Researcher: The target is a bacterial ACT domain-containing protein: MEPIREVYVVLENKPGTAGQMFRVLKKKRISVYAVAMFIDFARLVVSDADKAVAALQEHGYQVESRTVLRVQLVNRAGALMEFTQKLGNAGINIDYLYGSLHEKEKKGTIIVEVDQPELAMKLFENDKLVESKQA

The starting antibody Fv, numbered sequentially along each chain, is: VH: QVQLVQSGAEVKKPGASVKVSCKAFGYTFTNYSIHWVRQAPGQGLEWVGWIYPGDGNKNYAQKFQGRVTMTRDTSISTAYMELSRLRSDDTAVYYCARPEGKEEGLGIWGQGTMVTVSS VL: DIQMTQSPSSVSASVGDRVTIACRASESIGDDLNWYQQRPGKAPQLLIYAASNLHSGVPSRFSGSGSGTDFTLTINSLQPEDFATYYCQQDYDLPYTFGGGTKLEIK

Computed backbone of the complex, before any changes:
């Protein structure tokens, strides 16, 4: 698992709002790797977070960014339970988690915000449940 | 009521600097970018740059890079554009403008500030 | 920089006429084109965004069309208050650039 930048965008709950935001990212050639969208906001992982923030600000969006953890989780029954349980047993709180586990892939990508990111990274350093950082 | 109100006209000599202010009313100043656009007498419109008051992030047209500085004071909801090393072809009306946030384009404009540079 | 070319540079028309103003971009800008109206001594006002969408409060006699490089602003049933200069502007890439303007005069 590794720290990455997440972009947070305030959105109106109206038809076309999501498309308009993604149009801004497309014109700046910014790829979207992960997205969570709710009634009045989106959380994004993108190819260039600083460029995405600037592009959205240019077009009048209220935008923030933060550091979250990206996790390559093995895609098998019980993996998400084991991952979240191990965090909980270590006293690490999950504020939110989102991602995709494609049924044909051996691993899936999840984005997680925790209260103790350094401890979480150390906890899974040698765990086969999570893909380790490359040297 | 959403409104942008600019500082008054300025007369400057070549080589001087000018600082134009743009005060925001009726909305959360830190949530929307401010763009600057100028218009020389009898001429068209020219984009200068933008600033995001929330974090001070900004971008300038390459033509103005090194001569323009955009700042803000969030305590008084005011954006500033300073242009240095003035020359006669900087004589123009300078506008601040804001995007609508849900529509593209600059939907809200200040009244303009005439800057005259006389040699 | 993307260059925007407007035609005609001026047009004379009567109240009730249909007026068409053209704008051409030097490269494809998709639909990232805005139209502004500027009355003498006033700030510009947004009319059309994203080539064809009316800005809030703009009369329905205004319409925009086009994509790629060729764009058109149309005023159906010209009114006396439509005396102004009209500018197209691309927001596809920085720096934003404007057309040279089209001055609309009443006969």
């Amino acid at each position: 698992m590794e720290p990455i930048r997440e972009v947070y965008v305030v959105l109106e709950n109206k038809p076309g709002t999501a498309g308009q935001m993604f149009r801004v990212l497309k014109k700046k050639r910014i790829s979207v790797y992960a997205v969570a969208m709710f009634i009045d906001f989106a959380r994004l992982v993108v190819s260039d977070a600083d460029k995405a923030v600037a592009a959205l600000q240019e077009h009048g969006y209220q935008v923030e960014s933060r550091t979250v953890l990206r996790v390559q989780l093995v895609n098998r029954a019980g993996a998400l339970m084991e991952f979240t349980q191990k965090l909980g047993n270590a006293g690490i709180n999950i504020d939110y988690l989102y991602g995709s586990l494609h049924e044909k892939e051996k691993k899936g990508t999840i984005i997680v915000e925790v209260d103790q990111p350094e401890l979480a990274m150390k906890l899974f350093e040698n765990d086969k449940l999570v893909e380790s950082k490359q040297a | 009521q959403v409104q942008l109100v600019q500082s008054g006209a300025e007369v400057k000599k070549p080589g001087a600097s000018v600082k134009v202010s743009c005060k925001a009313f009726g909305y959360t100043f830190t949530n929307y970018s401010i763009h600057w656009v100028r218009q020389a007498p009898g001429q068209g419109l020219e984009w200068v740059g933008w600033i995001y008051p929330g974090d001070g992030n900004k971008n300038y047209a390459q033509k103005f890079q090194g001569r323009v500085t955009m700042t803000r004071d969030t305590s008084i909801s005011t954006a500033y554009m300073e242009l240095s090393r003035l020359r006669s072809d900087d004589t123009a009306v300078y506008y601040c403008a804001r995007p609508e946030g849900k529509e593209e384009g600059l939907g809200i404009w200040g009244q303009g500030t005439m800057v005259t540079v006389s040699s | 920089d993307i260059q925007m070319t407007q035609s005609p540079s001026s047009v004379s028309a009567s109240v009730g006429d249909r007026v068409t103003i053209a704008c051409r971009a030097s490269e494809s800008i998709g639909d990232d084109l805005n139209w502004y109206q500027q009355r003498p001594g006033k700030a510009p006002q947004l009319l059309i965004y994203a080539a064809s969408n009316l800005h809030s409060g703009v009369p329905s006699r205004f319409s925009g069309s086009g994509s790629g490089t060729d764009f058109t602003l149309t005023i159906n049933s010209l009114q006396p208050e439509d005396f102004a200069t009209y500018y197209c502007q691309q927001d596809y890439d920085l720096p934003y650039t404007f057309g040279g303007g089209t001055k609309l005069e009443i006969k």

Modeller: All structures and binding outcomes here are computed, not measured.

Researcher: What does the first round, VH Y52Q in CDR-H2, do?

Modeller: It scores far below the start. Tyr52 rests against target Gln57, whereas the glutamine variant has no reliable pose. The aromatic ring probably supplies packing that a flexible amide cannot.

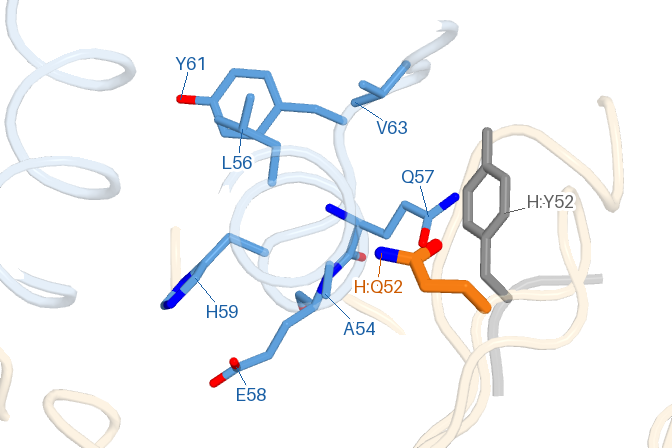
VH Y52Q is overlaid on the earlier pose near target Gln57 and Val63, with the old side chain gray, the new orange and target residues blue. Here and below, any dashes link polar atoms that lie close in one sampled model; the description keeps to bonds found in a majority of the models.

Researcher: And VH Y32N with H35K, in CDR-H1?

Modeller: The pair scores level with the start and is dropped. Asn32 only grazes target Gly60, where tyrosine packed, while Lys35 preserves histidine's hydrogen bond to the target Glu58 backbone. Gains and losses elsewhere may cancel out.

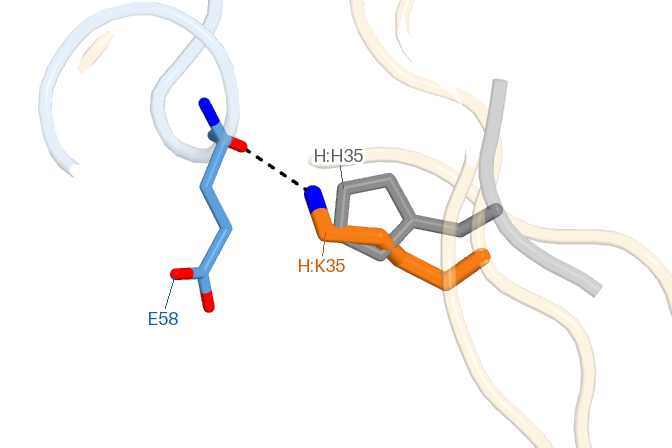
VH H35K is shown beside target Glu58.

Researcher: What about VH N57S in CDR-H2?

Modeller: It is predicted to diminish binding sharply. VH Asn57 hydrogen-bonds to target Gln57, and with serine the complex cannot be placed reliably. Serine may be too short to make that bond.

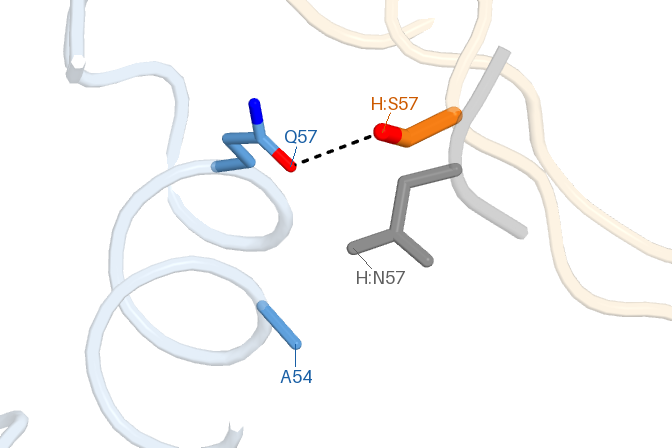
VH N57S appears with target Ala54 and Gln57.

Researcher: How does VH Y52F fare?

Modeller: It scores below the start. Phenylalanine still lies against target Gln57, and VH Glu103 gains contact with target His59, so the contacts don't explain the drop. Taken with the glutamine result, it suggests that both ring and hydroxyl matter.

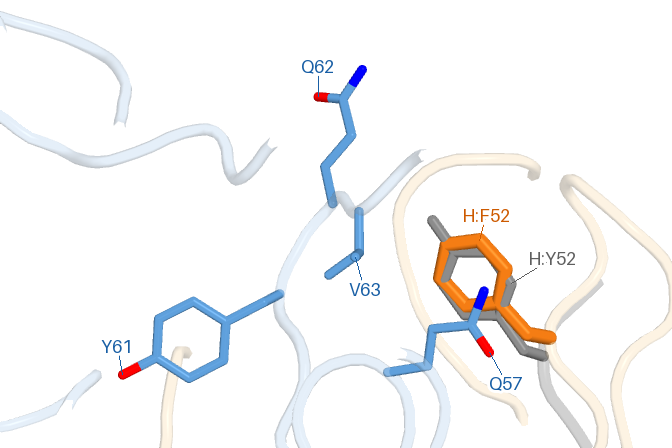
VH Y52F is drawn with target Gln57, Tyr61, Gln62 and Val63.

Researcher: What happens with VH K102Q in CDR-H3?

Modeller: It is predicted to boost binding and becomes the running best. Lys102 used its backbone to hydrogen-bond with target Gln20. Gln102 instead bonds to the target's Val10 backbone and nestles against its Glu12 and Tyr61, while VH Glu103 also meets that tyrosine. A neutral amide, able to donate and accept hydrogen bonds, seems suited to this exposed backbone.

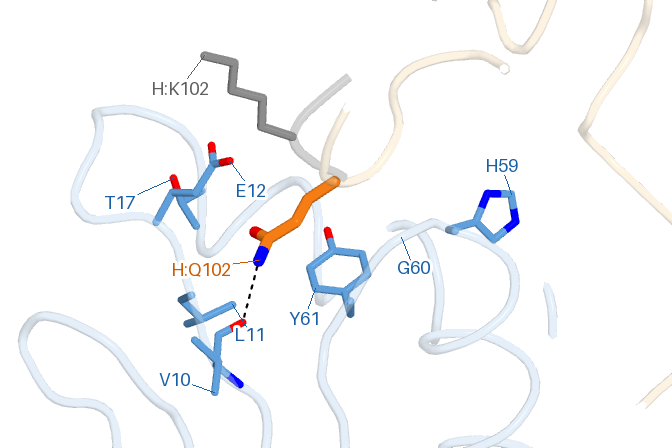
VH K102Q is shown among target Val10, Glu12 and Tyr61.

Researcher: And VH Y32F on that background?

Modeller: Predicted binding is essentially unchanged, so tyrosine stays. Packing against target Gly60 fades to a light touch, and VL Asp91 loses contact with target His59. Neither contact appears decisive.

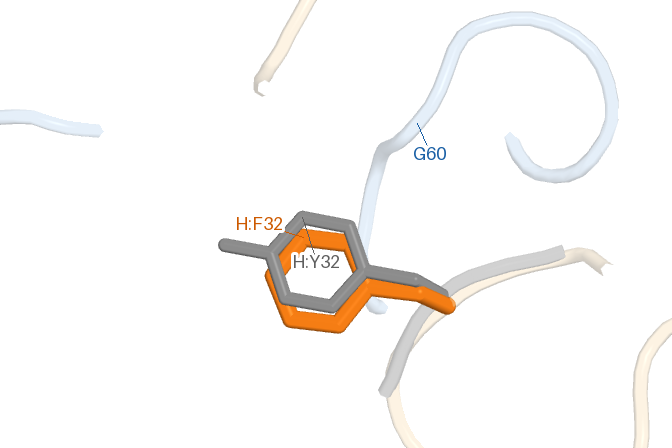
VH Y32F appears beside target Gly60.

Researcher: What does VL D32A in CDR-L1 do?

Modeller: It scores alongside the running best and is not kept. Asp32 forms salt bridges with target Arg23 and Lys27, while alanine merely brushes the lysine. Those bridges may barely repay the cost of shedding water, or new contacts, such as VH Pro99 against target His59, may compensate.

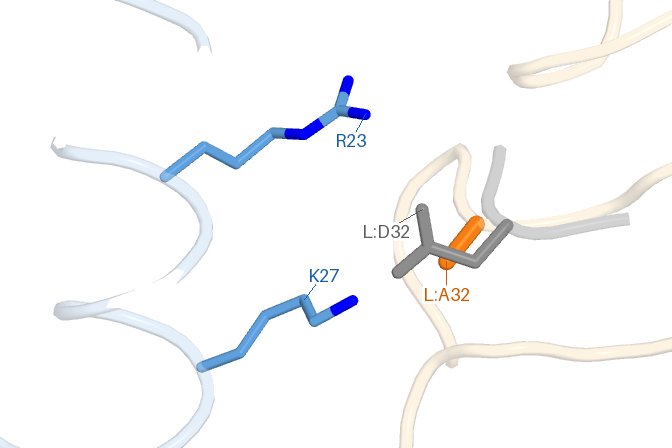
VL D32A is drawn with target Arg23 and Lys27.

Researcher: How about VH N57K?

Modeller: That scores far below the running best. No dependable pose emerges without asparagine and its hydrogen bond to target Gln57. Since both short serine and long, charged lysine fare badly, the site probably needs asparagine's particular reach and polarity.

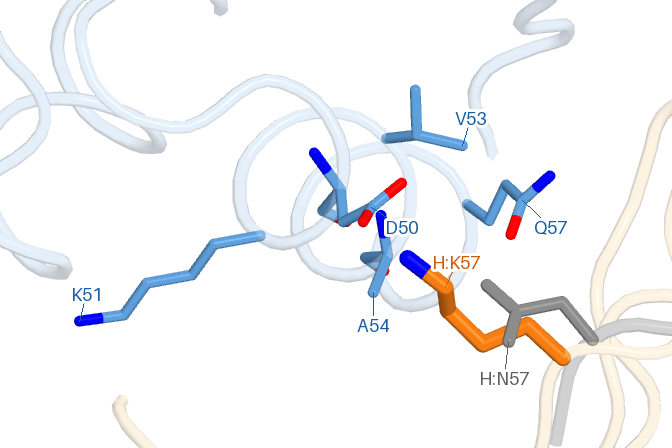
VH N57K is overlaid on the earlier pose near target Lys51, Ala54 and Gln57.

Researcher: What comes of pairing VH E100G in CDR-H3 with VL Y92N in CDR-L3?

Modeller: Together they are predicted to boost binding, and both are carried forward. Neither glutamate nor glycine at VH position 100 holds a steady target contact. VL Tyr92 leaned on target Lys27, whereas asparagine only skims it and neighbouring Lys28. VH Ser33 gains a hydrogen bond to the target Glu58 backbone and VH Gln102 reaches target Leu11, while VL Asp93 loses its salt bridge to target Lys28. Glycine might let the loop settle differently, but neither edit can be credited alone.

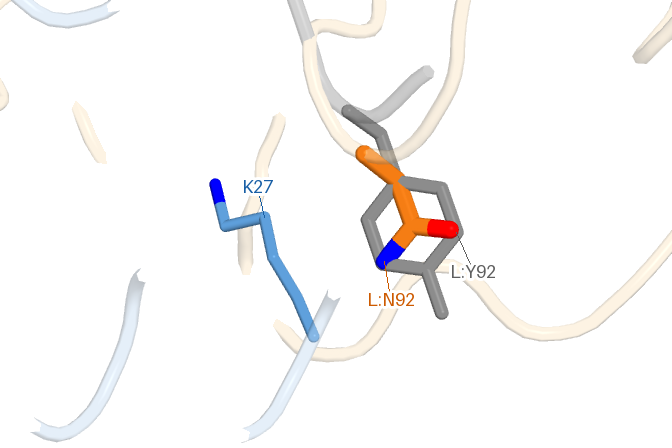
VL Y92N is shown beside target Lys27.

Researcher: And VH W50H in CDR-H2 with VL L94R in CDR-L3?

Modeller: They are predicted to diminish binding greatly, leaving the pose uncertain. VH Trp50 covers target Ala54, Gln57 and Glu58, and VL Leu94 presses on that same glutamate. A smaller ring or a long, charged side chain could disrupt this packing, but the round cannot separate them.

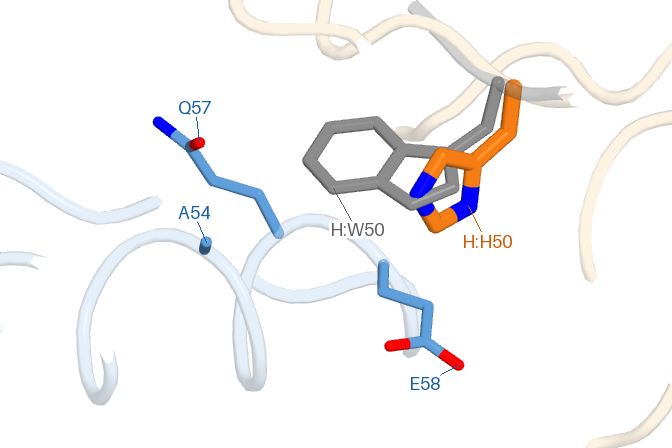
VH W50H is overlaid on the earlier pose near target Ala54, Gln57 and Glu58.

Researcher: What if VL L94R comes with VH Y52L?

Modeller: This pair also scores far below the running best, without a trustworthy pose. In the running best, VH Tyr52 both packs against target Gln57 and hydrogen-bonds to the target Val63 backbone, a bond leucine's side chain cannot make. Replacing VL Leu94 beside target Glu58 is common to both rounds, which makes arginine suspect, though its effect is never isolated.

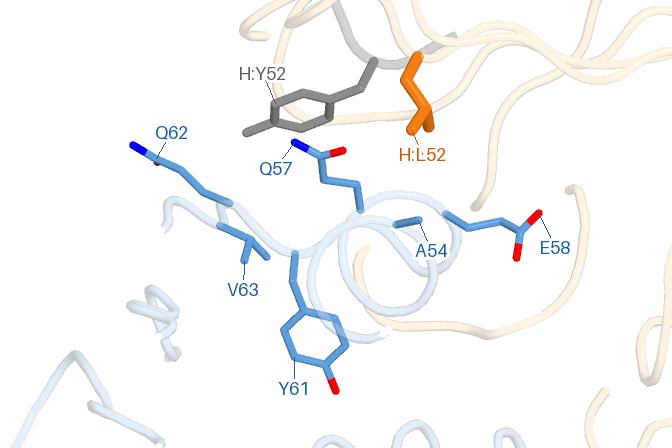
VH Y52L appears with target Gln57, Tyr61 and Val63.

Researcher: How does VH E103A in CDR-H3 do?

Modeller: It scores above the running best and takes its place. Glu103 made salt bridges to target Arg23 and Lys27, touched target Val24 and hydrogen-bonded to target His59. Alanine gives those up, but retains a backbone-to-backbone bond with that histidine and packing against target Gln20 and Tyr61. The lost contacts don't explain the gain. Perhaps confining a charged side chain here costs more than its bridges return.

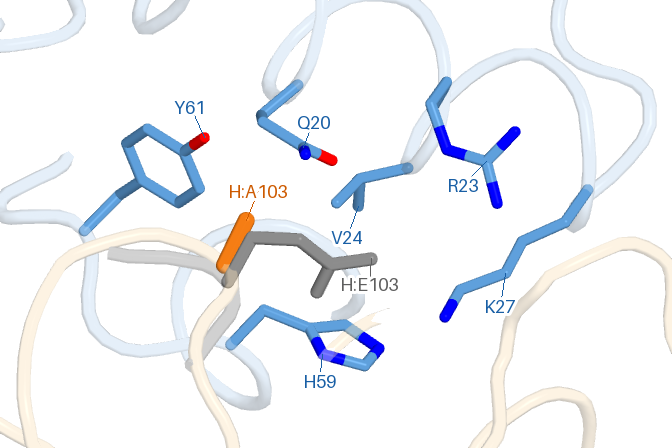
VH E103A is shown among target Gln20, Arg23, Lys27, His59 and Tyr61.

Researcher: And the neighbouring edit, VH E104R?

Modeller: Predicted binding hardly moves, so glutamate stays. Its salt bridge with target Lys14 gives way to two nearby positive charges, and VH Ala103 loses contact with target Gln20. Water may screen the charges at this spot.

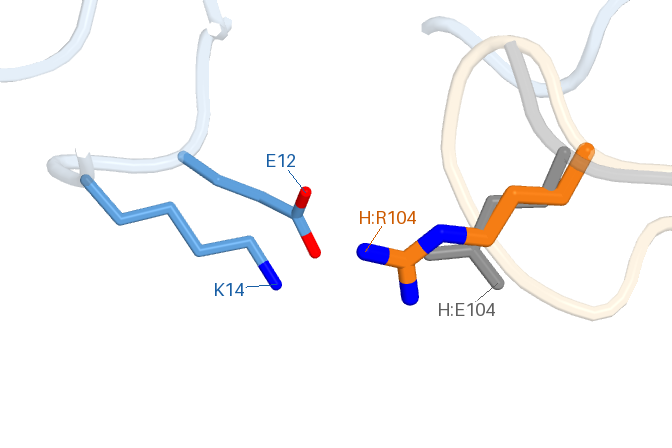
VH E104R is drawn with target Glu12 and Lys14.

Researcher: What about VH N31K in CDR-H1?

Modeller: It scores on a par with the running best and is set aside. Lysine still rests against target Gln62 but lacks asparagine's hydrogen bond to it, suggesting that bond adds little.

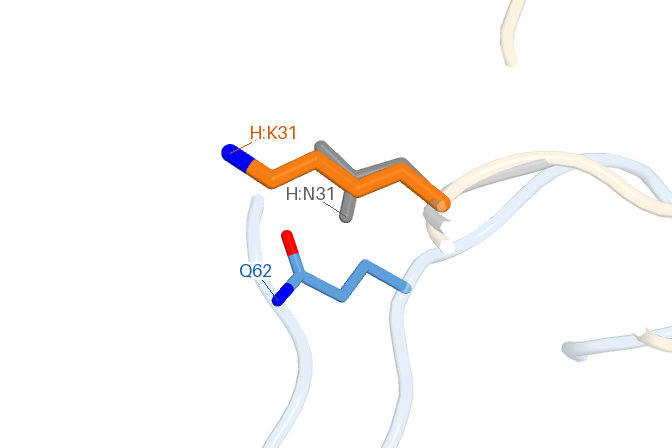
VH N31K appears beside target Gln62.

Researcher: Which design ranks highest overall?

Modeller: The one carrying VH E100G, K102Q and E103A with VL Y92N. It scores far above the start, and its interface is predicted with confidence: VH: QVQLVQSGAEVKKPGASVKVSCKAFGYTFTNYSIHWVRQAPGQGLEWVGWIYPGDGNKNYAQKFQGRVTMTRDTSISTAYMELSRLRSDDTAVYYCARPGGQAEGLGIWGQGTMVTVSS VL: DIQMTQSPSSVSASVGDRVTIACRASESIGDDLNWYQQRPGKAPQLLIYAASNLHSGVPSRFSGSGSGTDFTLTINSLQPEDFATYYCQQDNDLPYTFGGGTKLEIK

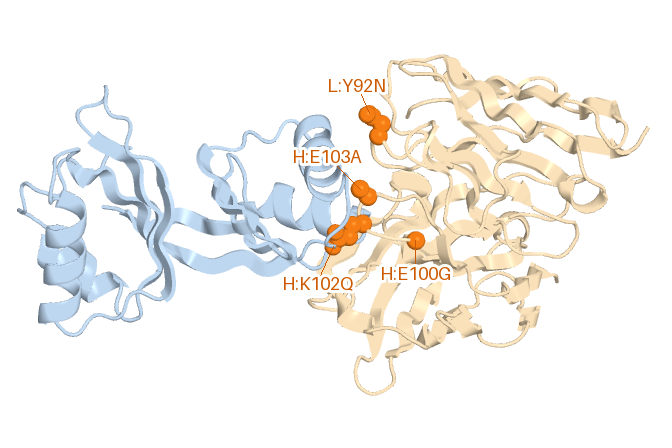
The whole final complex shows the target in pale blue and the binder in pale orange, with side chains that differ from the start as orange spheres.

Researcher: What does this target want from a binder?

Modeller: The predictions favor aromatic packing and well-placed hydrogen bonds around target Gln57 and Glu58. VH Tyr52 and Asn57 have the clearest support, while the case for bulky VH Trp50 and hydrophobic VL Leu94 rests on paired edits. In CDR-H3, they favor a neutral amide at 102 to meet the target backbone around Val10, and a small, uncharged residue at 103. VH Gly100 and VL Asn92 are supported only as a pair.

VH positions 31, 32, 35 and 104 and VL position 32 tolerate the replacements tried. The predictions argue against removing the ring or hydroxyl of VH Tyr52, swapping VH Asn57 for a shorter or positively charged residue, and assuming that every salt bridge is worth keeping.